Designing an antibody Fv against a DUF302 protein

The target is a DUF302 domain-containing protein from Rhodobacterales, possibly a single domain of it. The site is an acidic surface of helices and flanking loops surrounding an exposed phenylalanine.

Target sequence: MKKLLAMLALAAGPALAEEVVTYDTDQSFDDVTFGLESAIIDAGLVIDHVSHTGDMLERTRADVGSDVVIFDHADIYSFCSAQLSREVMEADPMNVMFCPYDIFVMVRHDAPEVTTIGFRAYPEGEMQKIHDLLDGLARTAIGLD

Starting Fv: VH: QVQLQESGPGLVKPSETLSLTCTVSGFSIKHTFNHWVRQAPGKGLEWLGVINSYGLTKYNTPFTSRLTISVDTSKNQFSLKLSSVTAADTAVYYCARYSNKQQFHWGQGTLVTVSS VL: EIVLTQSPDFQSVTPKEKVTITCRASQSVGNYLHWYQQKPDQSPKLLIKHSSQLISGIPSRFSGSGSGTDFTLTINSLEAEDAATYYCQQANRLLRTFGQGTKLEIK

Numbering is sequential along each chain. Antibody residues are marked heavy or light, and unmarked residues are the target's. All structures and outcomes here are computed predictions, untested by experiment.

Initially, heavy Phe33, Val50, Asn52 and Leu56 gather around target Phe34, together with light Leu94. Light Arg93 and Arg96 form salt bridges to target Asp30 and Asp31, respectively.

The first round evaluates heavy N52S, which is predicted to help binding. This CDR-H2 serine keeps the asparagine's hydrogen bond to Ser38 and contact with Phe34, while heavy Tyr54 takes over the packing against Ser38. The shorter side chain may let the loop settle better. This becomes the parent.

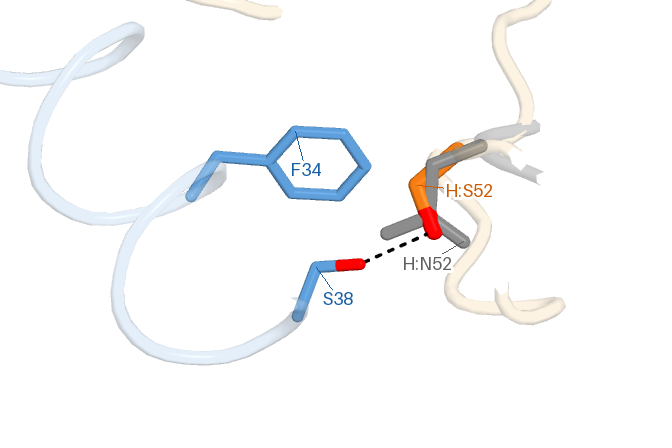
Heavy N52S beside Phe34 and Ser38, with the old side chain gray, the new one orange and target residues blue. Only one of the repeated predictions is pictured each time, with dashes for its possible hydrogen bonds; some don't hold up in repeat predictions, and the text doesn't count them.

The binder with heavy Y98E falls far short of the parent in the modelling. The CDR-H3 tyrosine only grazes Gln27, yet the variant cannot be placed reliably. So faint a contact does not explain the loss.

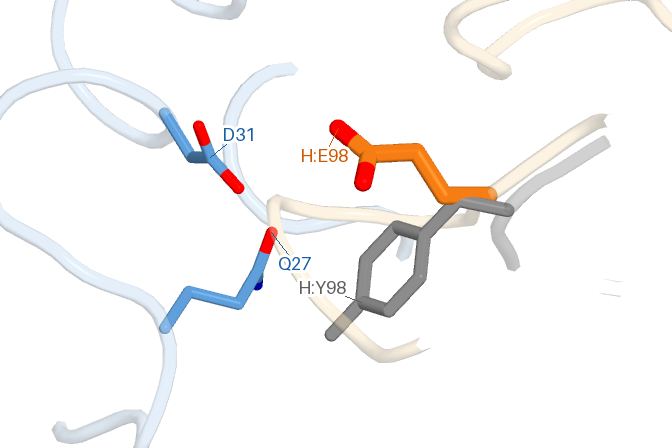
Heavy Y98E laid onto the parent's pose, near Gln27 and Asp31.

Heavy T57L likely makes a much looser binder. The threonine merely brushes Phe34, but with leucine no dependable pose emerges. Perhaps the threonine supports the shape of CDR-H2.

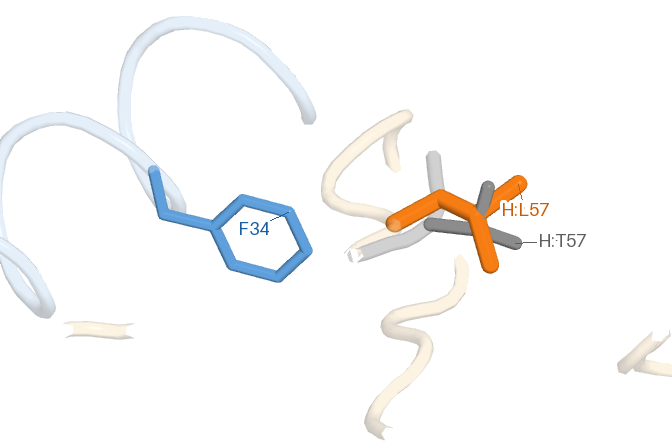
Heavy T57L laid onto the parent's pose, near Phe34.

The light Y32K variant should bind about as well as the parent. The CDR-L1 tyrosine lies along Asp26, Gln27 and Ser28, hydrogen-bonding to the backbone of the first two. Lysine bonds to the backbones of Asp26 and Glu113 and still touches Ser28, apparently an even trade. The tyrosine stays.

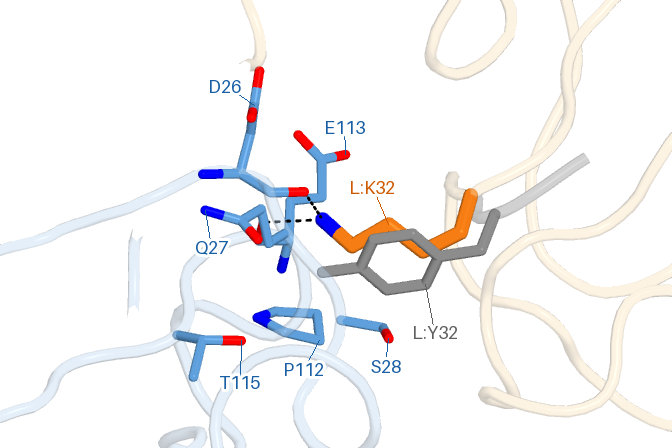
Light Y32K with Asp26, Gln27, Ser28 and Glu113.

The next round evaluates heavy L56W, which hurts predicted binding badly. The CDR-H2 leucine rests on Phe34, Glu37 and Ser38. Tryptophan exchanges Glu37 for Ile41, the pose shifts, and heavy Tyr54 leaves Ser38, suggesting that the ring is too bulky here.

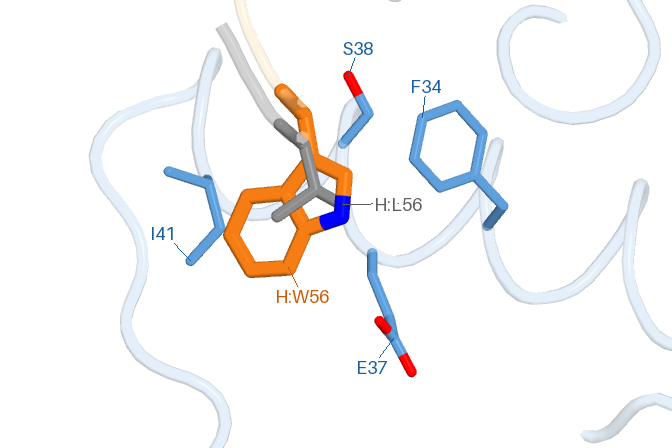
Heavy L56W against Phe34, Glu37, Ser38 and Ile41.

The binder with light L94D is expected to underperform the parent by a wide margin. The CDR-L3 leucine touches Phe34 and bonds through its backbone to Asp30, whereas the aspartate variant has no convincing pose. Lost hydrophobic contact and repulsion from nearby acids could both contribute.

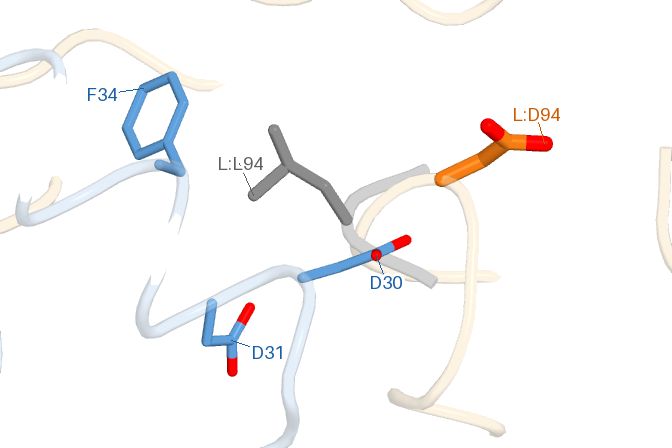
Light L94D near Asp30, Asp31 and Phe34.

Heavy N100D likely leaves binding neither tighter nor looser. The CDR-H3 asparagine contacts Gln27, Ile142 and Gly143 and bonds to the Ile142 backbone, while aspartate only skims Ile142 through Leu144. Those contacts seem to contribute little, and the parent is unchanged.

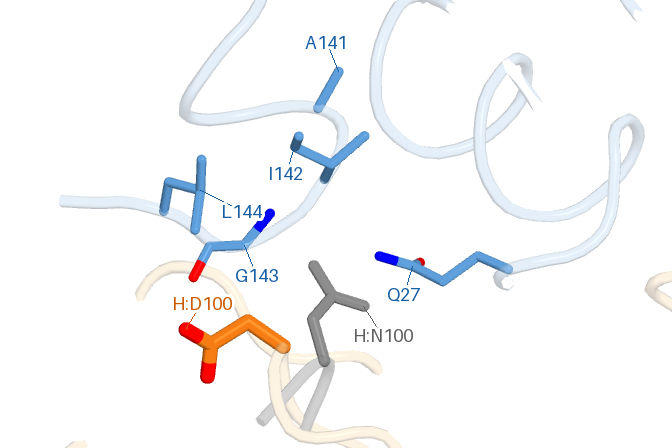
Heavy N100D with Gln27, Ile142, Gly143 and Leu144.

The heavy V50W variant should bind far less tightly than the parent. This CDR-H2 valine sits against Phe34, and with tryptophan the complex becomes uncertain, plausibly because an indole has no room there.

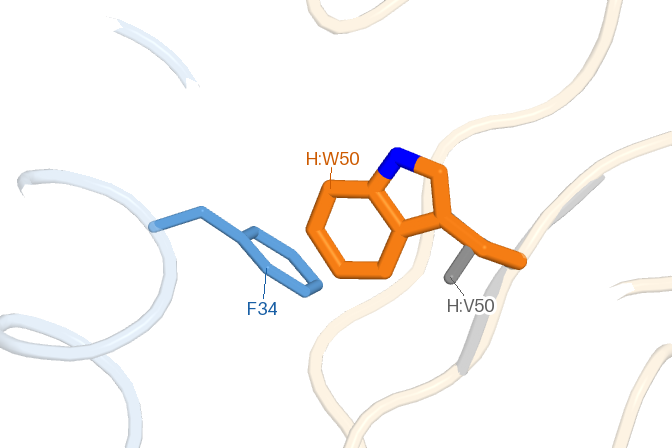
Heavy V50W laid onto the parent's pose, beside Phe34.

Heavy V50M is evaluated next, and it severely hurts modelled binding. Methionine is hydrophobic and flexible, yet the valine's fit against Phe34 again gives way to an unresolved pose. Both results suggest a space that suits a compact side chain.

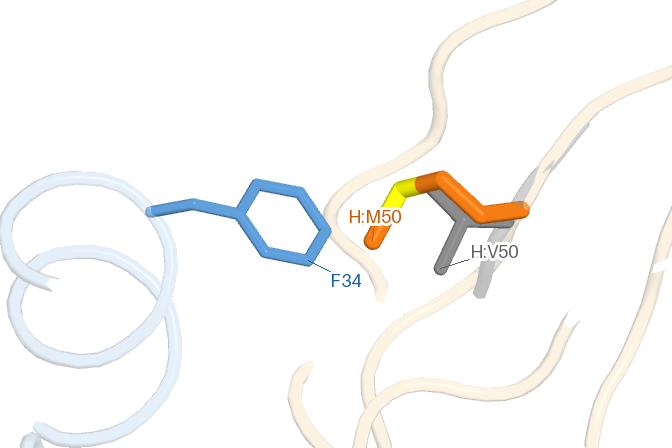
Heavy V50M laid onto the parent's pose, beside Phe34.

The binder with light Y32W is predicted to underperform the parent. Tryptophan keeps the backbone bond to Asp26, loses the one to Gln27 and reaches Pro112 and Glu113, while light His50 gains a bond to the Asp26 backbone. Since lysine also loses the Gln27 bond without penalty, the larger ring's fit is the likelier problem.

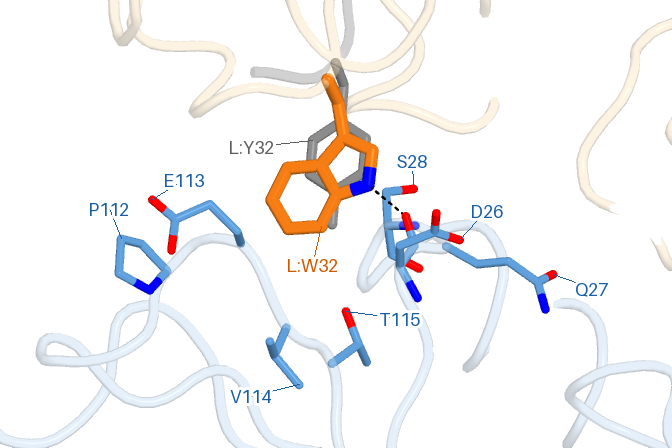
Light Y32W with Asp26, Gln27, Ser28, Pro112 and Glu113.

Heavy Y98E + light R93K likely makes a tighter binder than the parent. The contacts do not explain why. The glutamate replaces a faint touch on Gln27 with a like charge near Asp31, and the CDR-L3 lysine scarcely reaches Asp30, which the parent's arginine lies against. Heavy Y98E alone fares very poorly, so the lysine matters in this pairing, but its effect alone is unknown. Both substitutions enter the parent.

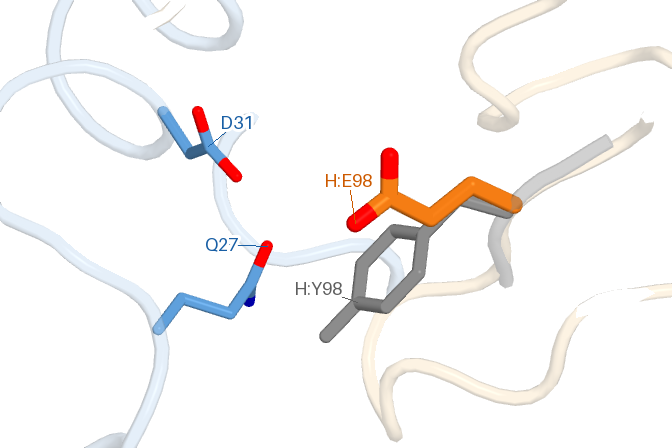
Heavy Y98E near Gln27 and Asp31.

The heavy N100R variant should bind about as tightly as this new parent. Arginine gives up the asparagine's bond to the Ile142 backbone and makes others to Gln27 and the backbones of Asp31 and Ala141, while heavy Tyr54 loses Ser38. The added hydrogen bonds bring no evident net benefit, and asparagine is retained.

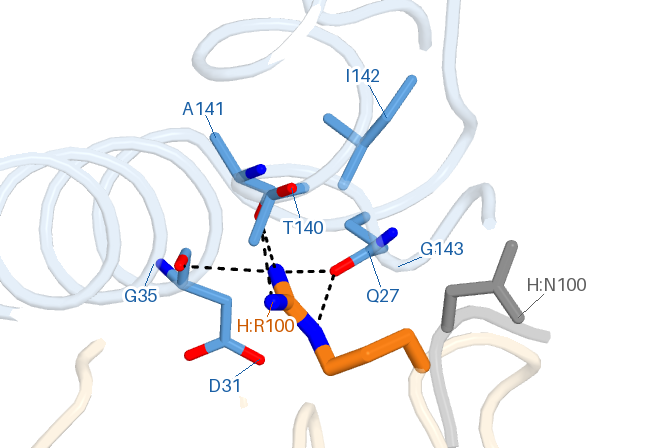
Heavy N100R with Gln27, Asp31, Ala141, Ile142 and Gly143.

The following round evaluates heavy Y54P, which improves predicted binding. Proline preserves the tyrosine's contacts with Ser38 and Asp42 and adds Ile41, although heavy Leu56 loses Ser38. Its compact ring may sit better on the helix or stiffen the CDR-H2 turn. It is carried forward.

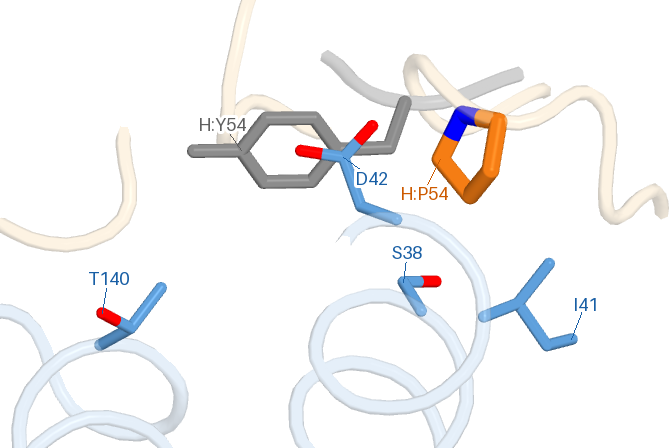
Heavy Y54P against Ser38, Ile41 and Asp42.

The binder with heavy F33Y + heavy S52L is computed to trail the parent. The CDR-H1 tyrosine gains a bond to the Asp31 backbone but loses Gly35, and the leucine touches Ser38 without the serine's hydrogen bond. Heavy Val50 also leaves Phe34, and heavy Pro54 leaves Ser38 and Ile41. This looks like crowding, though neither substitution can be singled out.

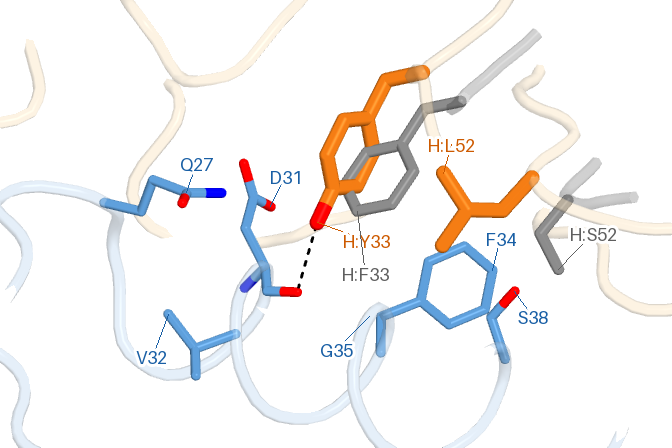
Heavy F33Y + heavy S52L with Asp31, Phe34, Gly35 and Ser38.

Light R96L likely loosens binding greatly. The CDR-L3 arginine's salt bridge to Asp31 disappears, and leucine finds no lasting contact. Heavy Phe33 also loses Asp31, and a new contact between heavy Lys58 and target Phe34 apparently cannot compensate. The charge pair probably anchors this region.

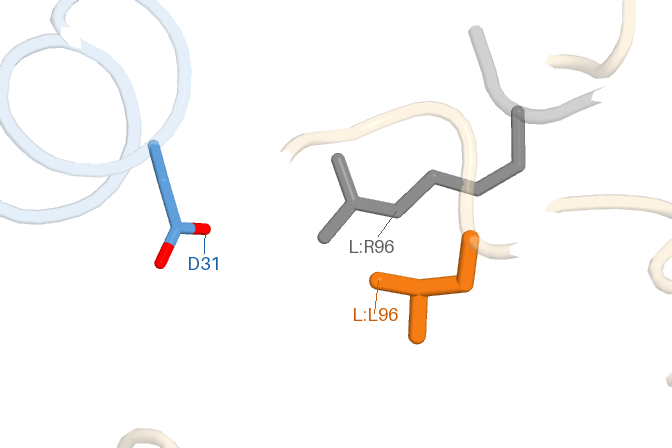
Light R96L beside Asp31.

The heavy K101S + light L94S variant should bind less tightly than the parent. In CDR-H3, serine gives up the lysine's packing and hydrogen bond at the Gly143 backbone. In CDR-L3, serine trades contact with Phe34 for additional hydrogen bonds to Asp30 and Asp31, while heavy Lys58 gains a salt bridge to Asp30 and touches Phe34. The polar gains may not repay the lost packing, but either substitution could be responsible.

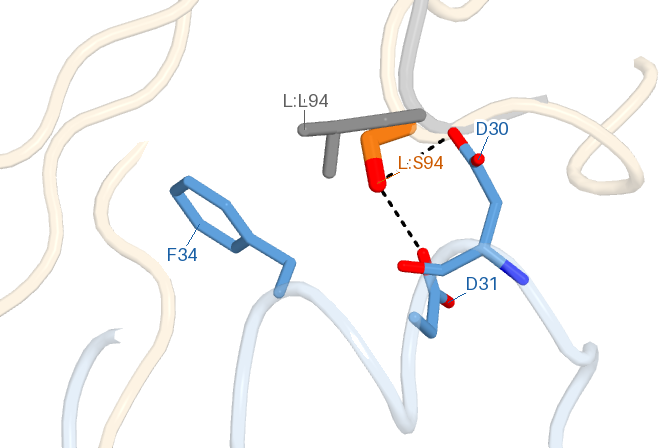
Light L94S near Asp30, Asp31 and Phe34.

The best design overall carries heavy N52S + heavy Y54P + heavy Y98E + light R93K. It is predicted to be far better than the start, with a confidently modelled interface.

Final Fv: VH: QVQLQESGPGLVKPSETLSLTCTVSGFSIKHTFNHWVRQAPGKGLEWLGVISSPGLTKYNTPFTSRLTISVDTSKNQFSLKLSSVTAADTAVYYCARESNKQQFHWGQGTLVTVSS VL: EIVLTQSPDFQSVTPKEKVTITCRASQSVGNYLHWYQQKPDQSPKLLIKHSSQLISGIPSRFSGSGSGTDFTLTINSLEAEDAATYYCQQANKLLRTFGQGTKLEIK

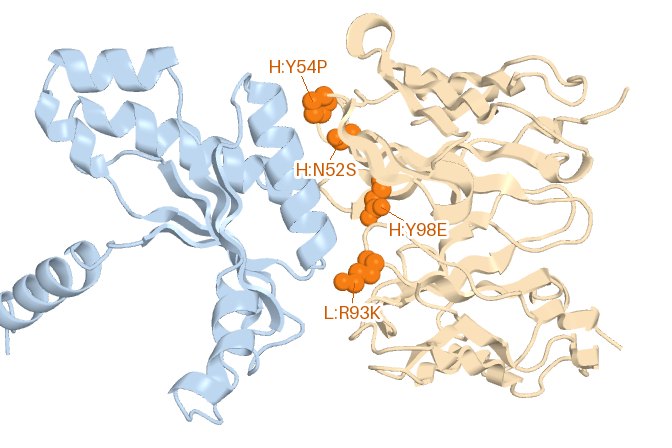
The final complex, with the target pale blue, the binder pale orange and the substituted side chains as orange spheres.

The predictions favor a close hydrophobic fit around target Phe34, supplied by heavy Phe33, a compact heavy Val50, and leucines at heavy 56 and light 94. Further along the helix, they favor a small hydrogen-bonding serine at heavy 52 facing Ser38 and a proline at heavy 54 against Ile41 and Asp42. Target Asp31 appears to want the positive charge of light Arg96. Light 32 accepts tyrosine or lysine, and heavy 100 tolerates either charge. Heavy Glu98 is favored only alongside light Lys93, for unclear reasons.

They argue against extra bulk at heavy 50, heavy 56 or light 32, leucine at heavy 57, an acid at light 94, and removal of the Asp31 salt bridge. On this surface, extra hydrogen bonds appear to count for less than keeping the fit around Phe34 intact.